The starting design was a 116-residue nanobody that sat against a helix of a DUF4911 domain-containing protein from Desulfovibrionaceae.

Target sequence: MAKKRTRKPRPPLPAPSWSSMLYARIDKKYIGMFRFLLEAQDNLGYASVVDNYECILKITFSPHQEREMRAFLKGMQTTIPFEVFERPAT

Starting nanobody: EVQLVESGGGLVQPGRSLTLSCAASGFTISDYAMGWYRQAPGKQRELVAAIQLDLIVYADSVKGRFTISRDNAKNSIYLQMNSLRPEDTALYYCAAVDNYYQLAYWGQGTQVTVSS

Folding the sequences together gives this model.
Amino acid sequence: MAKKRTRKPRPPLPAPSWSSMLYARIDKKYIGMFRFLLEAQDNLGYASVVDNYECILKITFSPHQEREMRAFLKGMQTTIPFEVFERPAT
Amino acid sequence: EVQLVESGGGLVQPGRSLTLSCAASGFTISDYAMGWYRQAPGKQRELVAAIQLDLIVYADSVKGRFTISRDNAKNSIYLQMNSLRPEDTALYYCAAVDNYYQLAYWGQGTQVTVSS
């Protein structure tokens, strides 16, 4: 059985200082669904909670897949309300 | 220990119905986004349906034919699949994702084959 060894935790290629990140401001009640839908995209990236109070997620992905990640996020915004921003700032 | 166990797959004729079940143990499903993915040979895994609280999402290809539901008392989710088509043939996985630990749990999968 060619069992997929894992969808996760397979981070983007390790080590490059050039891993890409985006941030999302999203209502807490949608975070689980957001992450669920992202996990559906095999090895595209993952989301982690940066600030539970401010409802901010960090979205981490390979720079090689930036176009795919941005397209995925744009498509998901039609289903789940959230804002995407690029600078962590805070 | 966390486990997700799918059941209910099988071989069915086009146009027929099938109900998949996913029983969870080791955690309470009410705190998780849960749902179903499927993967046909040679294709990428794709979302089928997901549920968290009162939010339900379906893939466009199954909307109107499939219904996801949750039974917190049985700690299980279900996928009612009506009007099955050959294109629905795939290995169907149950999955759960939490808000905090960045963990995803996956079942072993149950095969659904729609063929005349």
């Amino acid at each position: 059985m060619a069992k997929k060894r894992t969808r996760k935790p397979r981070p983007p290629l390790p080590a490059p200082s050039w891993s890409s990140m985006l941030y999302a401001r999203i209502d807490k009640k949608y975070i689980g669904m957001f992450r669920f839908l992202l996990e559906a995209q095999d090895n595209l990236g993952y989301a982690s909670v940066v600030d539970n109070y401010e409802c901010i997620l960090k979205i981490t992905f390979s720079p090689h897949q930036e176009r795919e990640m941005r397209a995925f996020l744009k498509g998901m915004q039609t289903t789940i309300p959230f804002e995407v921003f690029e600078r962590p700032a805070t | 220990e966390v486990q997700l166990v799918e059941s209910g797959g099988g071989l069915v004729q086009p146009g027929r119905s099938l109900t998949l079940s996913c029983a969870a143990s080791g955690f309470t499903i009410s705190d998780y986004a849960m749902g179903w993915y499927r993967q046909a040979p040679g294709k990428q895994r794709e979302l089928v349906a997901a549920i968290q609280l009162d939010l339900i999402v379906y893939a466009d290809s199954v909307k109107g034919r499939f219904t996801i539901s949750r039974d917190n008392a049985k700690n299980s989710i279900y996928l009612q699949m009506n009007s099955l088509r050959p294109e629905d043939t795939a290995l169907y996985y149950c999955a759960a994702v939490d808000n905090y630990y960045q963990l995803a749990y996956w079942g072993q999968g149950t095969q659904v084959t729609v063929s005349s």

Residues are numbered sequentially along each chain, not by an antibody scheme. Target F36 lay among binder A33, Y37, L47, A50, A95 and V97, while CDR2 gathered around target M33. CDR3 reached target K28, G32 and R35.

All structures were modelled, and every effect on binding was computed from them rather than measured. Each mutant was made from the best design at that point, called the parent, and compared with it.

## Mutant 1: position 98

Substituting D to P at position 98, in CDR3, improved predicted binding. The aspartate had made no steady target contact, whereas the proline's backbone hydrogen-bonded to target R35. Proline restricts backbone motion, so it may have held the loop in a shape suited to that bond. This mutant became the parent.

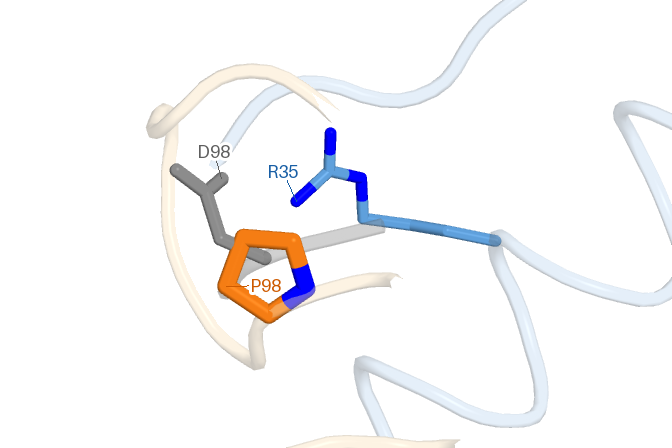
D to P at position 98 beside target R35, with the old side chain gray, the new one orange and the target blue. Dashes in these pictures mark polar contacts in a single prediction; the text goes by what most predictions agree on, which may be fewer bonds.

## Mutant 2: position 102

Q to E at position 102, in CDR3, left predicted binding essentially unchanged. The backbone hydrogen bond to target R35 gave way to a glancing contact, and the new negative charge formed no salt bridge with that arginine. The parent kept its glutamine.

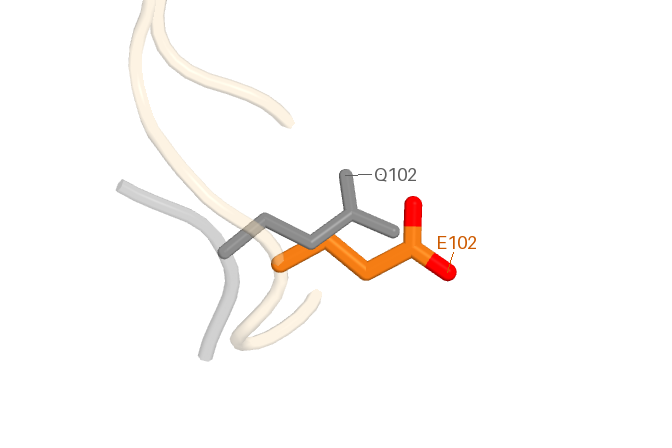
Q to E at position 102, with no target residue near enough to draw.

## Mutant 3: position 52

With Q to D at position 52, in CDR2, the modelled interaction got weaker. Glutamine had hydrogen-bonded to the backbone of target K29 and M33 and rested against G32 and M33. Aspartate kept only the M33 contacts, probably because it was too short to span the site. Binder A33, V97 and N99 also lost contacts, and glutamine stayed.

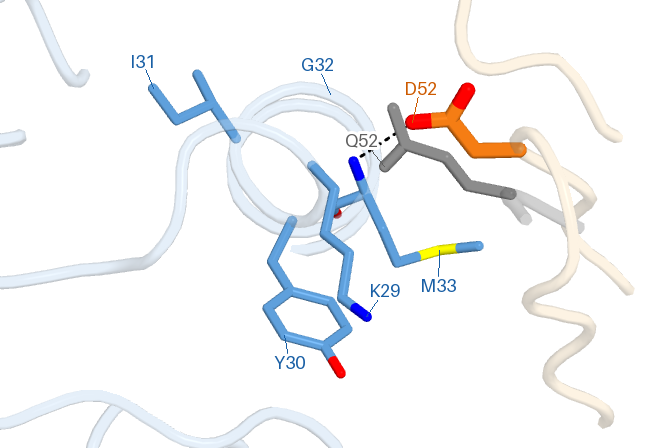
Q to D at position 52, with target K29 through M33.

## Mutant 4: position 100

Y to E at position 100, in CDR3, was predicted to be tolerated. The backbone hydrogen bond to target R35 survived, while contact with target N52 was exchanged for a salt bridge with target K28. Binder Y37 also gained contact with target E39. An attractive new charge pair thus brought no clear benefit, and the parent stood.

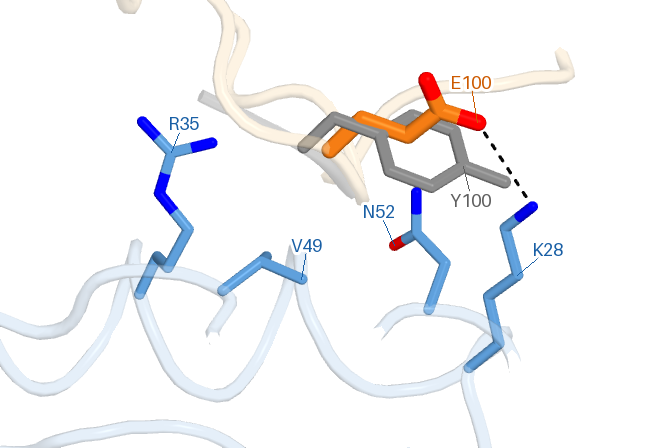
Y to E at position 100, with target K28, R35, V49 and N52.

## Mutant 5: position 104

Predicted binding was about the same after A to V at position 104, in CDR3. The larger valine met target E39 more fully, and other binder residues picked up target M1 and K4. However, binder A33, Q52 and V97 lost contacts with the central helix, perhaps cancelling those gains. The substitution was not kept.

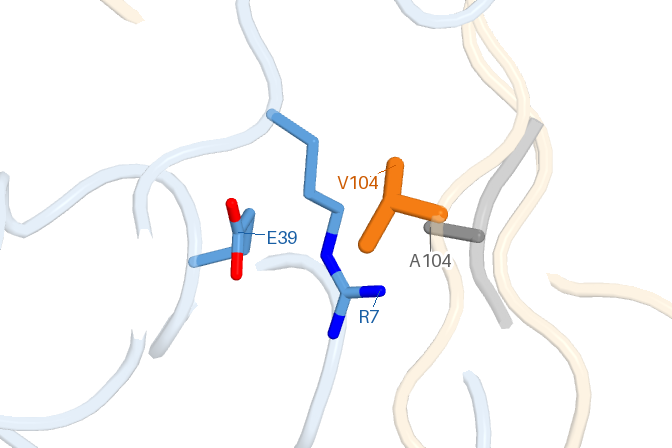
A to V at position 104 near target R7 and E39, with the old binder laid onto the new pose.

## Mutant 6: position 33

A to S at position 33, in CDR1, made the nanobody far less likely to bind, by the model. Alanine had nestled against target G32, M33 and F36. The mutant could not be placed reliably, so its contacts were unknown, but burying a hydroxyl in that nonpolar patch may have been costly. Alanine was retained.

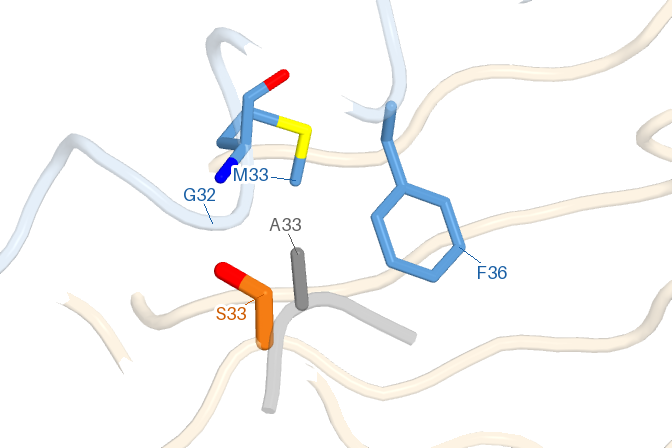
A to S at position 33, with target G32, M33 and F36.

## Mutant 7: position 35

G to L at position 35, in CDR1, was predicted to be severely damaging. Glycine had only grazed target F36, and with leucine no dependable binding arrangement emerged. The absence of a side chain plausibly left room for the target's aromatic ring, so even a light contact could mark an important position. Glycine stayed.

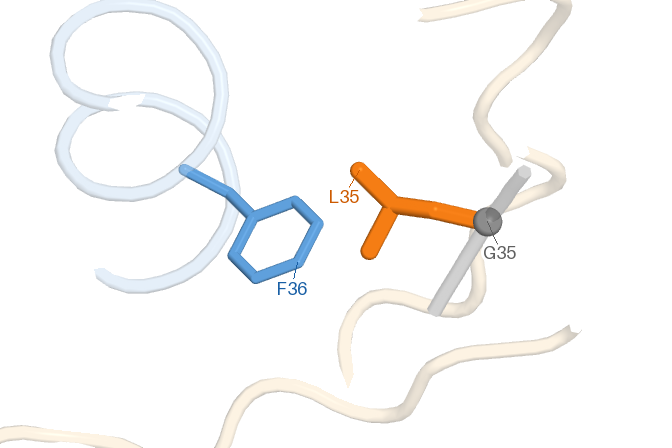
G to L at position 35, beside target F36.

## Mutant 8: position 101

The modelled interaction got stronger with Y to N at position 101, in CDR3. Like tyrosine, asparagine touched target V49 and hydrogen-bonded to its backbone, but it also reached target S48. The compact amide may have fitted more closely against this strand. The substitution was carried forward alongside P98.

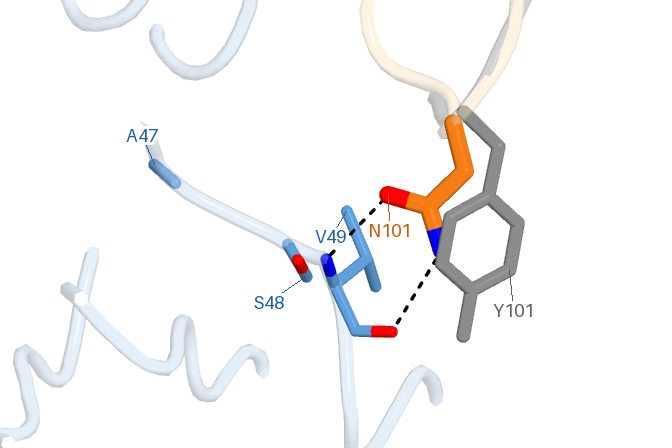
Y to N at position 101, with target A47, S48 and V49.

## Mutant 9: position 100

Y to D at position 100 was predicted to be advantageous. The residue kept its backbone hydrogen bond to target R35, and neighbouring binder N99 gained contact with target K28. Since glutamate had been neutral in an earlier parent, charge alone seemed an unlikely explanation, and the shorter aspartate may have helped shape the loop. It joined P98 and N101 in the parent.

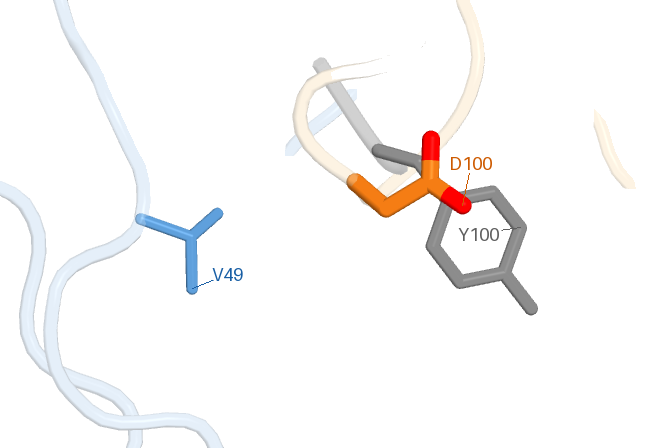
Y to D at position 100, near target V49.

## Mutant 10: position 101

N to Y at position 101 sharply reduced predicted binding. The restored tyrosine only brushed target R35 and V49, without the strand hydrogen bond, and binder N99 lost target K28. Tyrosine had made that bond before D100 arrived, suggesting that its fit depended on its neighbour. Asparagine remained.

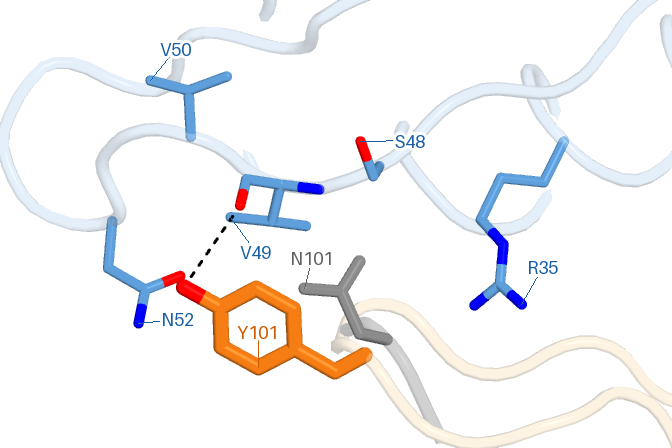
N to Y at position 101, with target R35, S48, V49, V50 and N52.

## Mutant 11: position 99

After N to H at position 99, in CDR3, the modelled interaction was much weaker. Asparagine had touched target K28, K29 and I31 and hydrogen-bonded to the backbone of G32. Histidine kept only I31, and binder V97 lost target G32. The ring probably could not reproduce the amide's geometry, and the mutant was dropped.

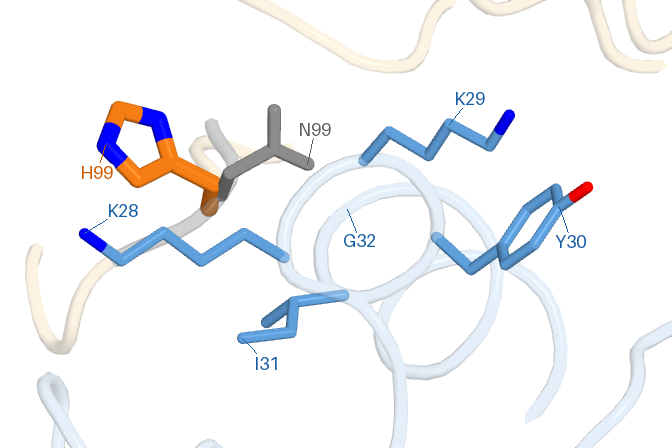
N to H at position 99, with target K28 through G32.

## Mutant 12: position 101

By the model, N to G at position 101 left the design much less likely to bind. Close contact with target S48 and V49 and the strand hydrogen bond gave way to faint contact with target R35 and V49. Small size alone apparently did not suffice, and glycine may also have loosened the loop. The parent stood.

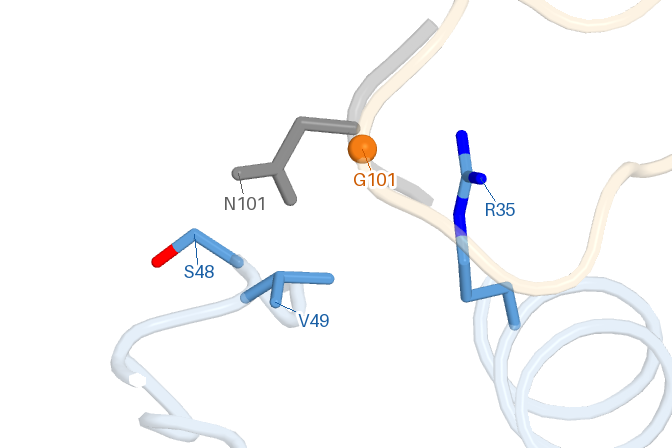
N to G at position 101, with target R35, S48 and V49.

## Mutant 13: position 101

N to K at position 101 reduced predicted binding. Although lysine can donate hydrogen bonds, it lost the one to target V49 and merely skimmed that residue and target R35. Its length, or its positive charge near the arginine, may have been responsible. It was not adopted.

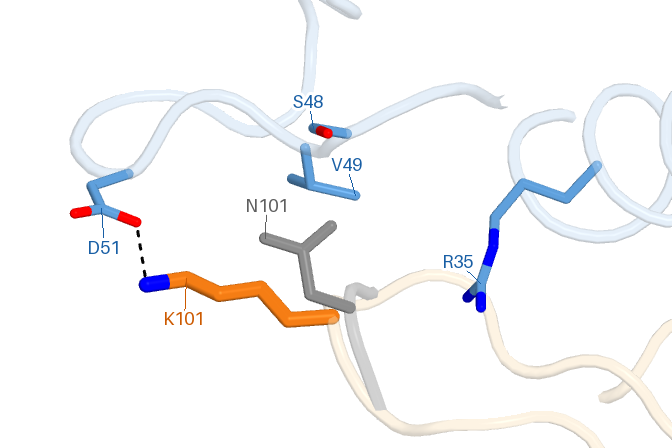
N to K at position 101, with target R35, S48, V49 and D51.

## Mutant 14: position 50

A to M at position 50, in CDR2, was predicted to be highly damaging. Methionine still touched target M33 and F36, but binder L47 lost target L37 and binder Q52 lost its packing against target G32. The extra bulk probably wedged the surfaces apart, and alanine was kept.

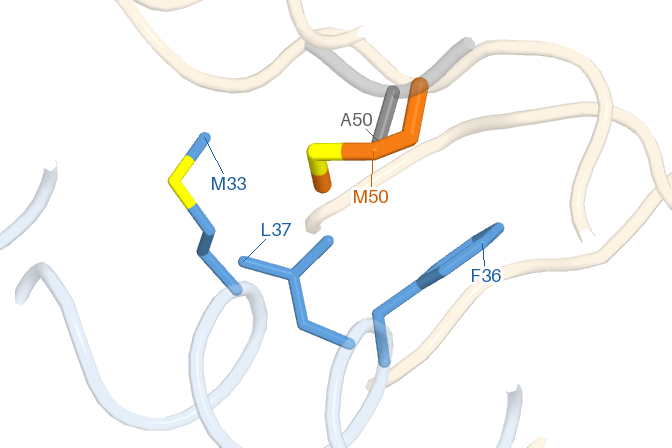
A to M at position 50, with target M33, F36 and L37.

## Mutant 15: position 105

Y to H at position 105, in CDR3, made no appreciable difference to predicted binding. Neither ring engaged the target consistently, as suited a position outside the core interface. The parent retained tyrosine.

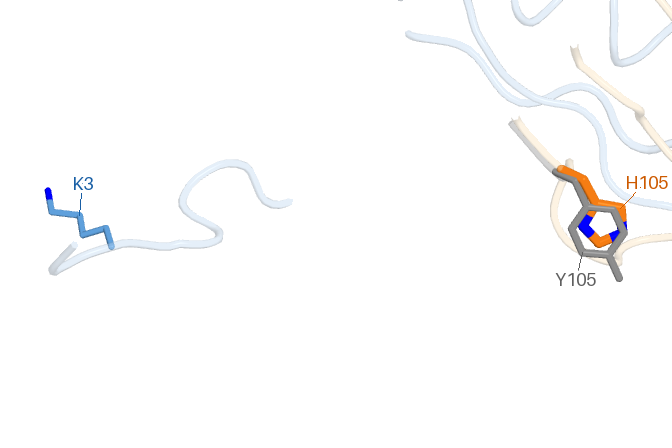
Y to H at position 105, near target K3.

## Mutant 16: position 101

With N to W at position 101, the modelled interaction became far weaker. Tryptophan lay against target R35, A47 and S48 but gave up target V49 and its backbone hydrogen bond. A broad aromatic surface apparently could not replace that precise polar contact, so asparagine stayed.

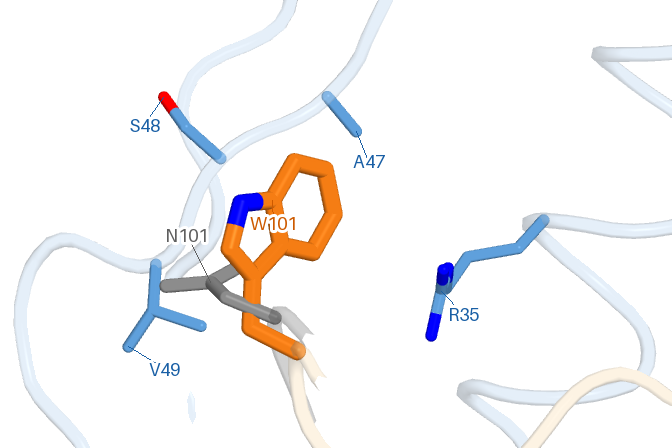
N to W at position 101, with target R35, A47, S48 and V49.

## Mutant 17: position 33

A to L at position 33 greatly reduced predicted binding. Leucine met target G32, M33 and F36 just as alanine had, while binder Q52 lost its packing against target G32. That small contact change hardly explained so large an effect, though together with the serine result it suggested a tight, nonpolar site. Leucine was discarded.

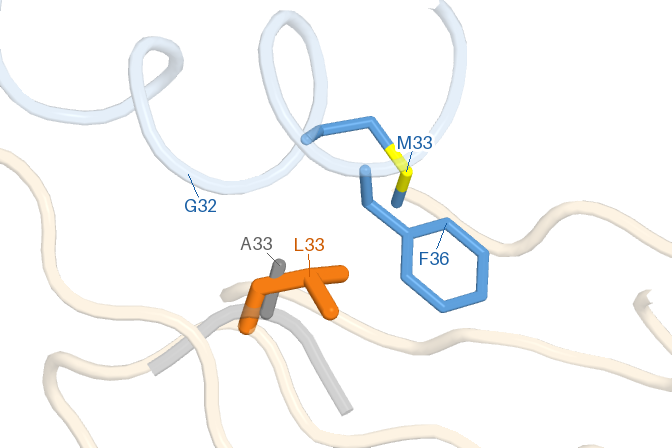
A to L at position 33, with target G32, M33 and F36.

## What the predictions favored

The best design was mutant 9, combining D to P at position 98, Y to D at position 100 and Y to N at position 101. By the model it was far more likely to bind than the starting nanobody, and its interface was predicted with moderate confidence.

Final nanobody: EVQLVESGGGLVQPGRSLTLSCAASGFTISDYAMGWYRQAPGKQRELVAAIQLDLIVYADSVKGRFTISRDNAKNSIYLQMNSLRPEDTALYYCAAVPNDNQLAYWGQGTQVTVSS

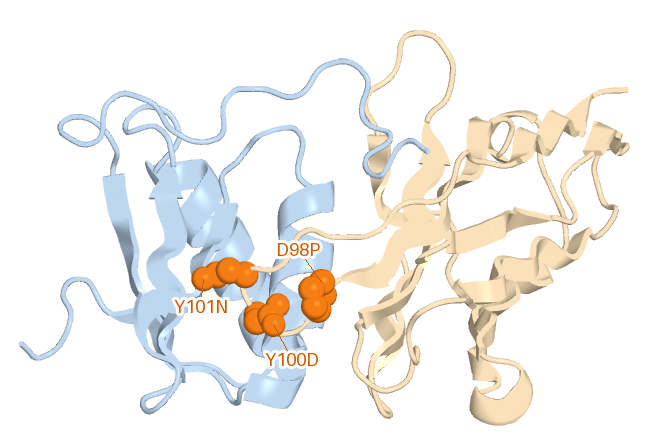
The final complex, with the target pale blue, the binder pale orange and the substituted side chains as orange spheres.

The predicted gains all came from CDR3. They favored proline at binder position 98 and aspartate at 100, whose backbones bonded to target R35, and asparagine at 101 against the target strand at S48 and V49. Tyrosine, glycine, lysine and tryptophan were all poorer at 101. Substitutions at 102, 104 and 105 made little difference.

Along the target helix, the predictions favored keeping the amides of binder Q52 and N99, which hydrogen-bonded to its backbone, over aspartate and histidine respectively. Binder Y37, L47, L55, V57, A95 and V97 formed a largely hydrophobic surface around target M33 and F36, though none was varied. Within that surface, the predictions favored leaving room with alanine at 33 and 50 and glycine at 35, avoiding added bulk at any of them and a hydroxyl at 33.